# A nanobody on the strands and loops of an N-acetyltransferase

Let's begin with the surface our binder covers. Our target is an N-acetyltransferase from an Actinomycetes bacterium, possibly a single domain of it. The patch takes in neighbouring strands, the loops leading off them and the edge of a helix, with charged side chains beside nonpolar ones and exposed backbone.

Here is the target: MTQAEQVQHVPERSRFELACTGGPAVLTYVRTGDRVVLDHTLVPAACEGQGLGSALARAALTWASQEGLVVVPQCWFVRGWIERHHGEIALTTA

And here is the starting nanobody: QVQLVESGGGLVQAGGSLRLSCTASGYTFSILLMAWYRQAPGKERELVAAIYRDGYPYYADSVKGRFTISRDNTKNTVSLQMDSLKPEDTAVYYCNALVDDRARRKNRYFWGQGTQVTVSS

Numbering is sequential along each chain, so it differs from the usual antibody schemes. All the structures and outcomes are computed, and none has been checked by experiment. In each round we edit the nanobody and compare the result with the running best, which at first is the starting design.

## Round 1: R102S and Y109H

These two CDR3 edits are predicted to be harmful. The binder's Arg102 has no lasting contact, but its Tyr109 hydrogen-bonds to the backbone of the target's Val43 and rests against Val43, Ala45 and Glu48. The variant cannot be placed reliably on the target. We might suspect the lost tyrosine, though the edits are untested separately.

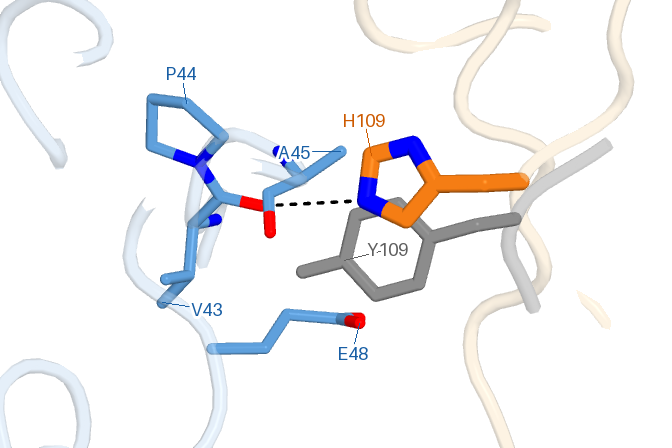
Y109H beside the target's Val43, Pro44, Ala45 and Glu48, with the old side chain gray, the new one orange and the target blue. Only one of the repeated predictions is pictured each time, with dashes for its possible hydrogen bonds; the description keeps to bonds found in a majority of the models.

## Round 2: N107G

N107G, in CDR3, is expected to reduce affinity. The binder's Asn107 hydrogen-bonds to the backbone of the target's Thr41, and with glycine no trustworthy pose emerges. Glycine removes the amide and makes the loop more flexible, and either could undermine that bond.

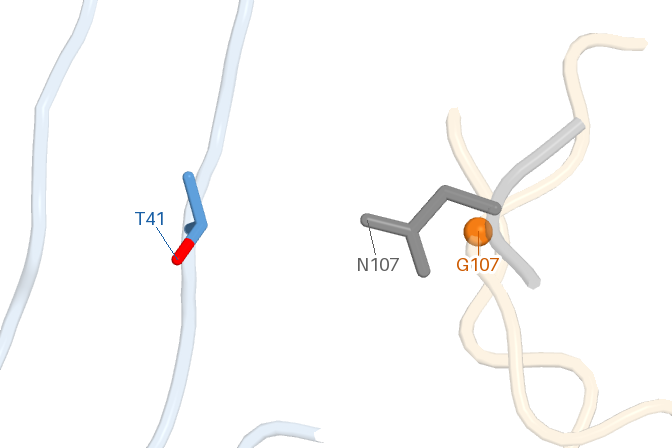
N107G next to the target's Thr41.

## Round 3: Y109N

On its own, Y109N is predicted to destabilize the complex. Asparagine can form hydrogen bonds, but it offers far less surface than the ring lying across the target's Val43, Ala45 and Glu48. The pose becomes uncertain, which suggests that this coverage matters.

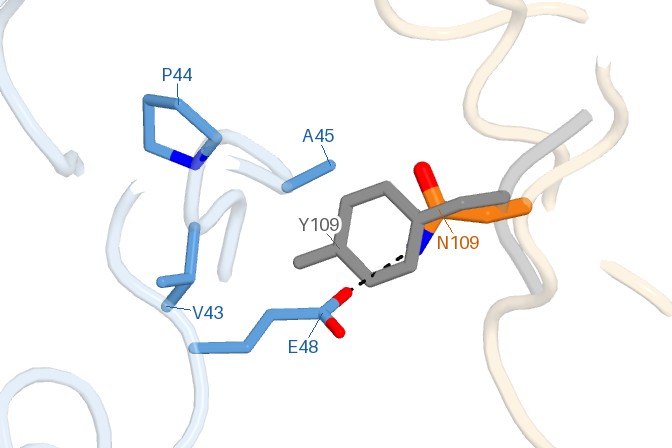
Y109N with the target's Val43, Pro44, Ala45 and Glu48.

## Round 4: L33V, Y56D, D100V and N107L

Together, these edits are predicted to be harmful. In CDR1, Leu33 only grazes the target's Pro44, as Asp100 in CDR3 does the target's Trp76. More is at stake with Tyr56 in CDR2, which hydrogen-bonds to the target's Arg13 and leans on Arg13 and Arg15, and with Asn107, the partner of the target's Thr41. Without a dependable pose, we cannot apportion the blame.

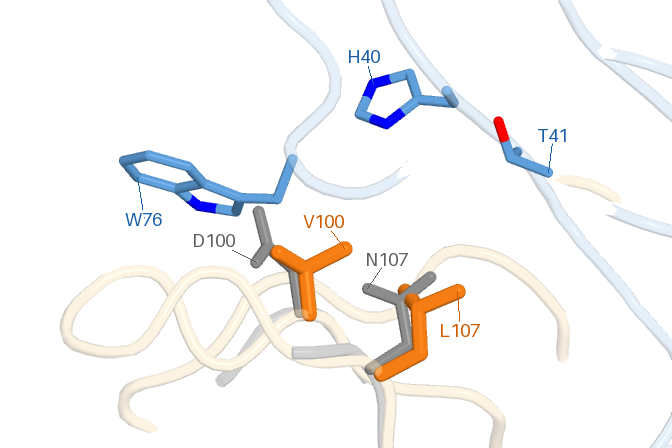
N107L and D100V, laid onto the earlier design's pose, near the target's His40, Thr41 and Trp76.

## Round 5: Y109A

With Y109A, we expect reduced affinity. A methyl group replaces the ring that covers the target's Val43, Ala45 and Glu48, and the placement is again doubtful. A small nonpolar residue seems to serve no better than a small polar one.

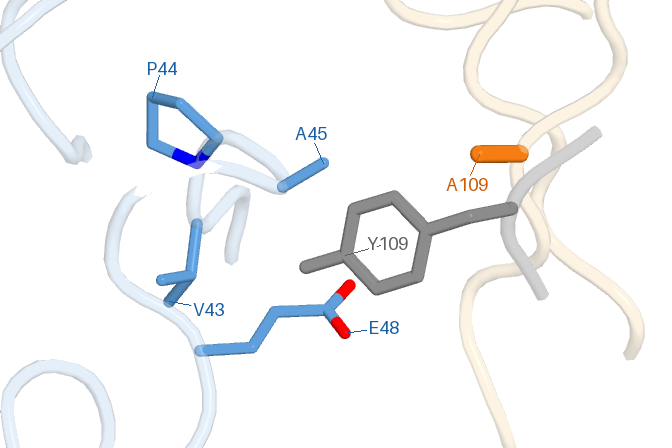
Y109A facing the target's Val43, Pro44, Ala45 and Glu48.

## Round 6: L32Y and D100Y

This pair is predicted to destabilize the complex. Leu32 in CDR1 sits against the target's His40 and Leu42, while the binder's Asp100 brushes the target's Trp76. Two new rings could crowd this area, but the variant's pose is too uncertain to tell.

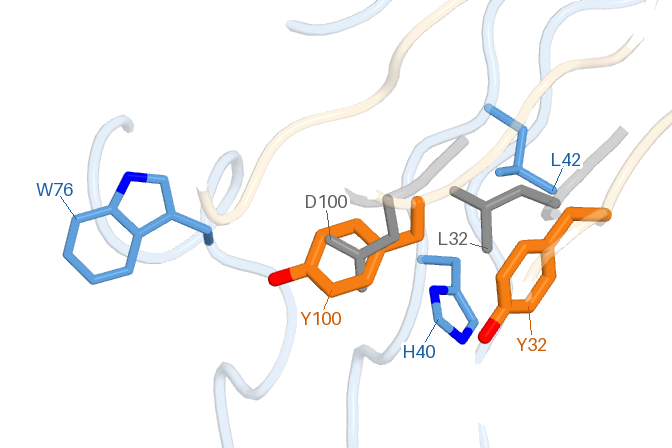
L32Y and D100Y around the target's His40, Leu42 and Trp76.

## Round 7: Y58V

The CDR2 edit Y58V is predicted to be harmful. The binder's Tyr58 lies against the target's Pro24, and aromatic rings are good partners for proline. Valine yields no convincing pose, perhaps because a short, branched side chain replaces that flat face poorly.

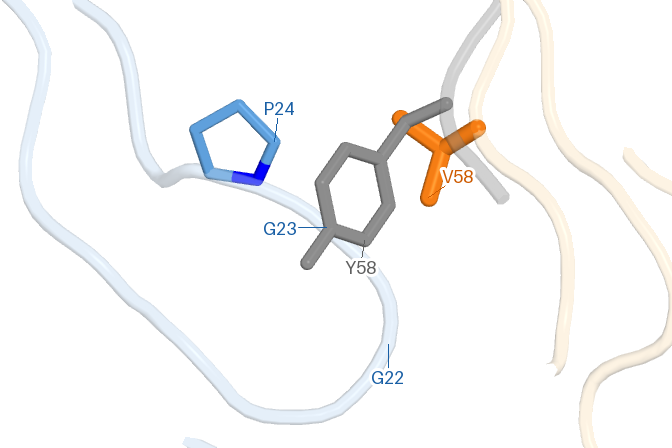
Y58V alongside the target's Gly22, Gly23 and Pro24.

## Round 8: Y56F, Y58M, L98E and R102A

This combination is expected to reduce affinity. The binder gives up the hydroxyl of Tyr56, near the target's Arg13, and the ring of Tyr58, on the target's Pro24. In CDR3, a charge replaces Leu98 against the target's nonpolar Leu42, while Arg102 has no regular contact to lose. No reliable pose results, and several edits could be responsible.

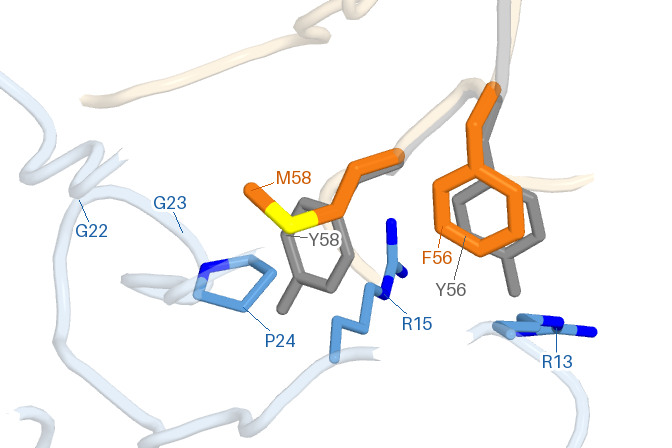
Y58M and Y56F, laid onto the earlier design's pose, with the target's Arg13, Arg15 and Gly22 to Pro24.

## Round 9: Y58N and Y109N

The prediction for these two is a destabilized complex. One removes the ring on the target's Pro24, the other the ring over its Val43, Ala45 and Glu48, and the pose is unresolved. Y109N is already unfavorable alone, so we learn little about Y58N.

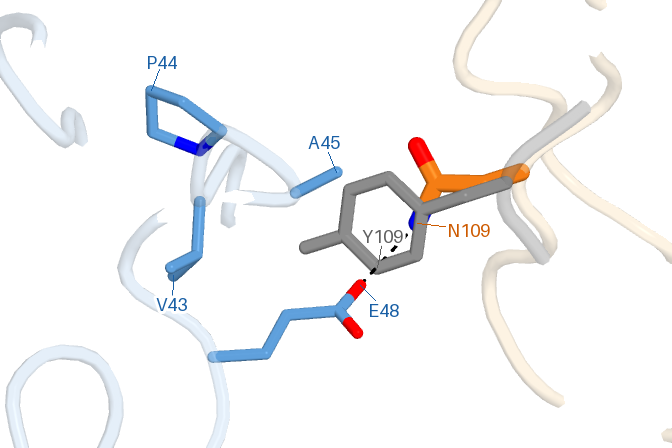
Y109N near the target's Val43, Pro44, Ala45 and Glu48.

## Round 10: Y52F and Y109L

Y52F with Y109L is predicted to be harmful. Tyr52 in CDR2 hydrogen-bonds to the backbone of the target's Pro24 and touches its Val26 and Leu42. Phenylalanine keeps the ring without the hydroxyl, while leucine at binder position 109 loses the ring altogether. Either might explain why the variant has no credible placement.

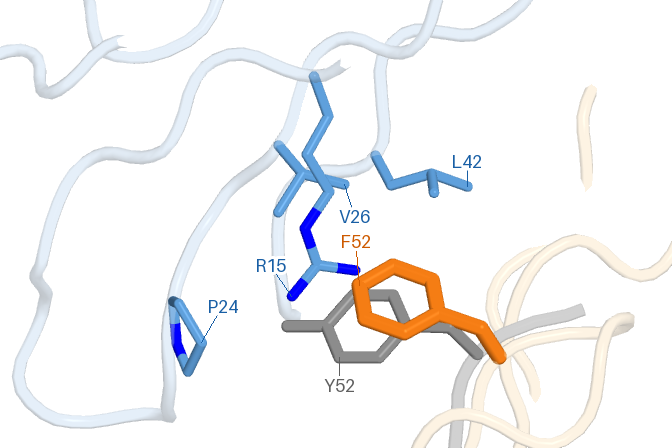
Y52F, laid onto the earlier design's pose, among the target's Arg15, Pro24, Val26 and Leu42.

## Round 11: Y56V

Y56V is expected to enhance affinity. Valine still touches the target's Arg13, but loses tyrosine's hydrogen bond to it and the contact with Arg15. Meanwhile the binder's Tyr52 gains contact with the target's Pro24. CDR2 may be settling differently, though the contacts don't fully explain the gain. This variant becomes the running best.

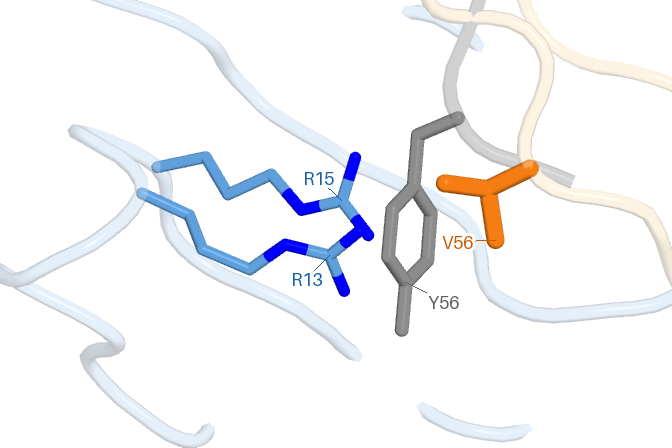
Y56V beside the target's Arg13 and Arg15.

## Round 12: L33Y and R105E

These edits are predicted to stabilize the complex. The binder's Tyr33 keeps leucine's contact with the target's Pro44, reaches Leu42 and hydrogen-bonds to the backbone of Gly22. In CDR3, Glu105 rests on the target's Trp76, as arginine did.

Elsewhere, the binder's Tyr52, Asp100 and Asn107 gain, respectively, contact with the target's Leu42, a hydrogen bond to His40 and a bond to the Val43 backbone. Framework Tyr37 loses its hold on the target's Ala45 and Ala46. Tyrosine's longer reach is an appealing explanation, but the credit belongs to the pair, and we carry both forward.

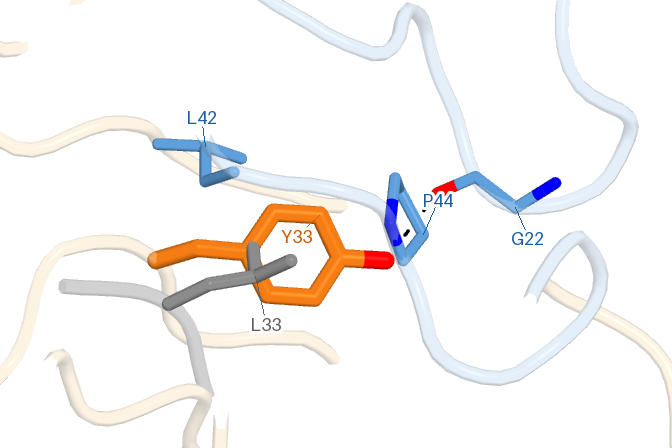
L33Y with the target's Gly22, Leu42 and Pro44.

## Round 13: V56Y

Restoring tyrosine with V56Y is predicted to be harmless, with about the same outcome as before. Both side chains simply lean on the target's Arg13, and the original hydrogen bond does not return. Valine's earlier advantage apparently depends on the surrounding design. The running best keeps Val56.

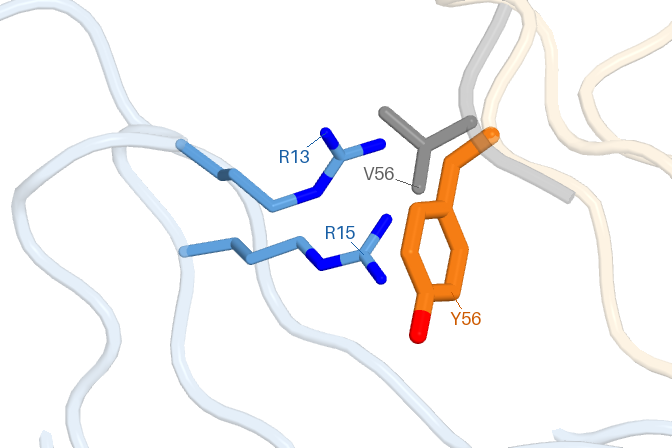
V56Y next to the target's Arg13 and Arg15.

## Round 14: L32Y

L32Y is predicted to be helpful. Tyrosine preserves the contacts with the target's His40 and Leu42 and adds a hydrogen bond to His40, plausibly suiting this half-polar spot. The binder's Asp100 shifts its close contact from the target's His40 to Leu42. Round 6 included this edit too, but with D100Y and in a different background. Tyr32 joins the running best.

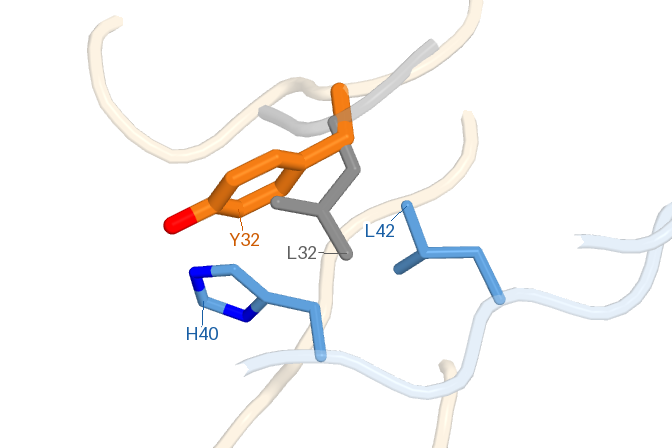
L32Y against the target's His40 and Leu42.

## Round 15: Y109N

In this newer background, Y109N is expected to reduce affinity, and now we have a pose to inspect. Asparagine touches the target's Ala45 and hydrogen-bonds to Glu48, but loses the Val43 backbone bond and the ring's contact with Pro44 and Glu48.

The binder's Tyr52 and Asp100 also let go of the target's Leu42, while Asn107 meets it and Asp100 regains close contact with the target's His40. The new bond seems a poor exchange for the ring, and Tyr109 stays.

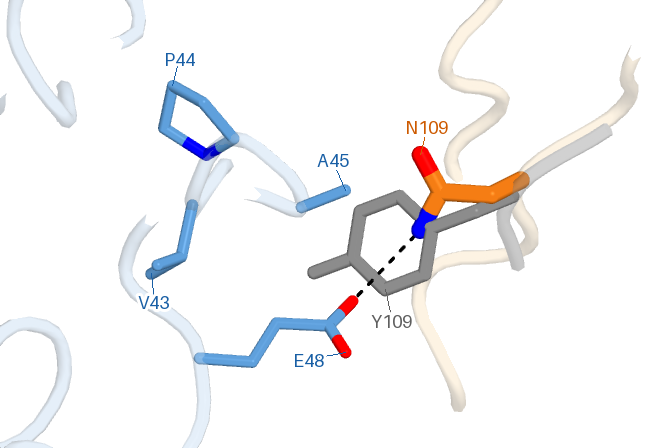
Y109N opposite the target's Val43, Pro44, Ala45 and Glu48.

## Round 16: Y33L, V56Y, Y58V and Y109H

This set is predicted to destabilize the complex severely. The binder's Leu33 loses tyrosine's hold on the target's Gly22 and Pro44. Its Val58 still touches the target's Pro24, but drops the hydrogen bonds that Tyr58 now makes to the target's Arg15 and Glu17. Its Tyr56 lies against the target's Arg13, as valine did, and its Tyr52 leaves the target's Leu42.

Notice that the binder's His109 touches the target's Pro44 and Ala45 and hydrogen-bonds to Glu48 and the Val43 and Ala45 backbone. The binder's Asp54 even gains a salt bridge with the target's Arg13. These bonds don't rescue the variant, and the losses at binder positions 33 and 58 are plausible, unproven causes.

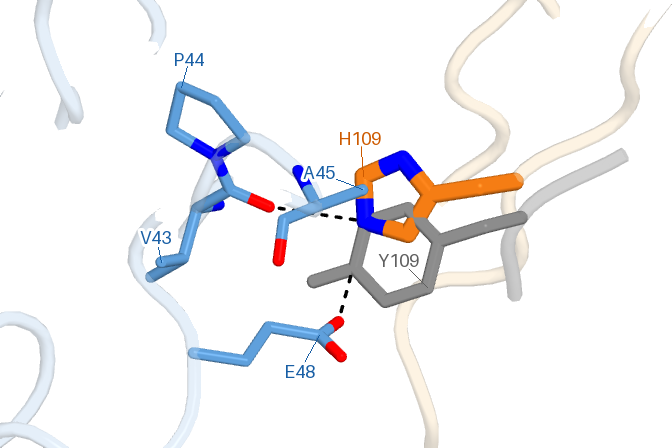
Y109H among the target's Val43, Pro44, Ala45 and Glu48.

## Round 17: Y32E, V56Y, Y58H and K106R

Together, these four are expected to enhance affinity. The binder's Glu32 stays against the target's His40 and Leu42, without tyrosine's hydrogen bond. Its His58 gives up the bonds to the target's Arg15 and Glu17, but keeps a ring on Pro24 and adds Gly23. Binder position 56 still meets the target's Arg13, and position 106 in CDR3 still only skims the target's Trp76.

The binder's Asp100 adds close contact with the target's His40, and its Arg102 trades a simple contact with the target's Gln74 for a backbone hydrogen bond. The gain may come from this broader adjustment, and no single edit can claim it. All four enter the running best.

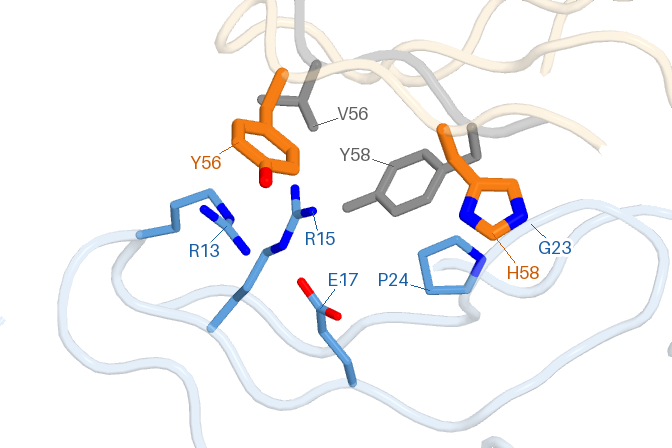
Y58H and V56Y with the target's Arg13, Arg15, Glu17, Gly23 and Pro24.

## Round 18: E105Q

E105Q is predicted to leave affinity essentially unchanged. Glutamine rests against the target's Trp76 just as glutamate does. Arginine makes that contact too, so a long side chain may matter more here than its charge. We keep Glu105.

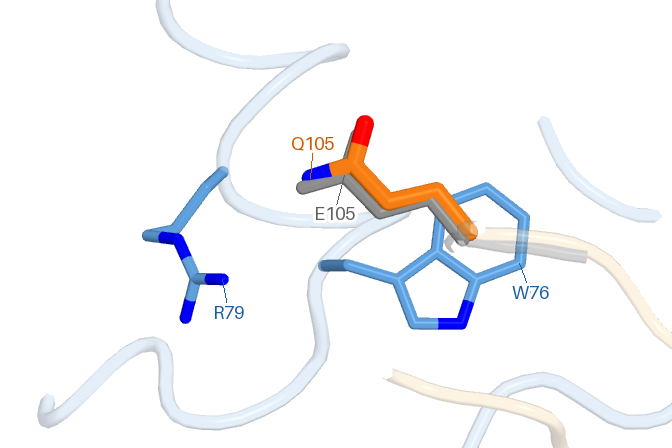
E105Q near the target's Trp76 and Arg79.

## Round 19: Y33H, L98H, D100K and Y109R

These edits are predicted to be very harmful. The binder's Tyr33 holds the target's Gly22 and Pro44, its Leu98 covers the target's Leu42, and its Tyr109 spans the target's Val43 to Glu48 loop. Its Asp100, by now hydrogen-bonded to the target's His40 and Trp76, has its charge reversed. With so much disturbed, no reliable pose remains and we cannot single out a cause.

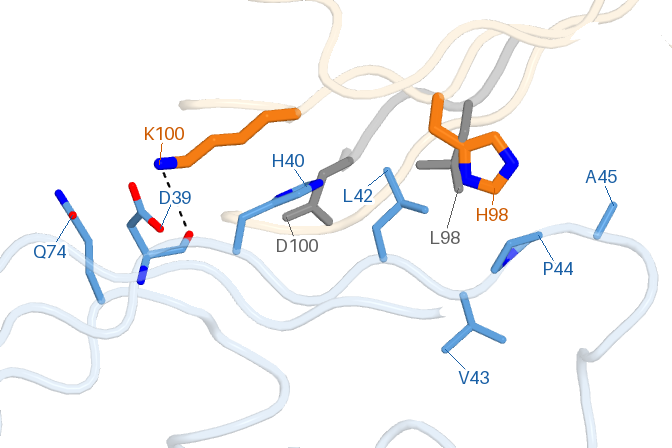
D100K and L98H by the target's Asp39, His40, Leu42 to Ala45, and Gln74.

## What this target wants from a binder

The overall best is the design from round 17. It carries L32E, L33Y, Y58H, R105E and K106R, with position 56 back at tyrosine. Its interface is modelled with confidence, and it is expected to enhance affinity greatly over the start.

Here is its sequence: QVQLVESGGGLVQAGGSLRLSCTASGYTFSIEYMAWYRQAPGKERELVAAIYRDGYPHYADSVKGRFTISRDNTKNTVSLQMDSLKPEDTAVYYCNALVDDRARERNRYFWGQGTQVTVSS

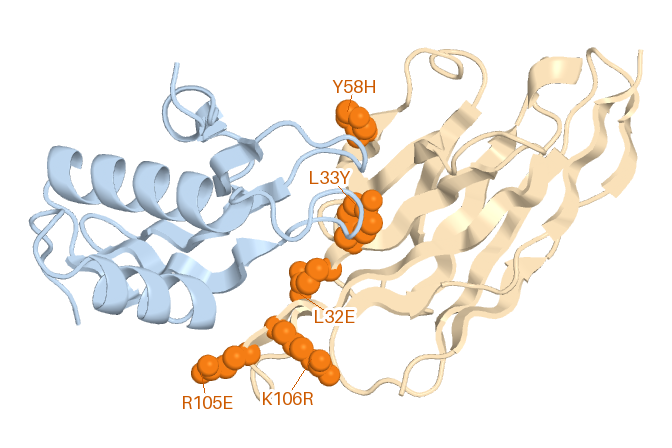
The final complex, with the target pale blue, the binder pale orange and side chains that differ from the start as orange spheres.

The predictions favor a binder that follows the target's His40 to Glu48 stretch and hydrogen-bonds to its exposed backbone. The clearest preference is binder Tyr109, whose ring covers the target's Pro44, Ala45 and Glu48, with binder Asn107 bonding to the Thr41 and Val43 backbone. The best design also sets Leu98 against the target's Leu42 and uses polar Asp100 and Arg102 around the target's His40, although those residues are never tested singly.

Along the target's Gly22 to Pro24 loop, the predictions favor rings: tyrosines at binder positions 33 and 52 that can reach the backbone, and tyrosine or histidine at 58. The evidence for 33 and 52 comes from combined edits. There is more freedom at binder position 32, where tyrosine and glutamate both appear in improved designs, at 56, which takes valine or tyrosine, and at 105, which takes glutamate or glutamine.

What the predictions discourage is a small side chain at binder position 109, glycine at 107, valine at 58, and replacing several central contacts at once. They also caution us against judging by hydrogen bonds alone, since designs here can gain one and fare worse, or lose one and fare better.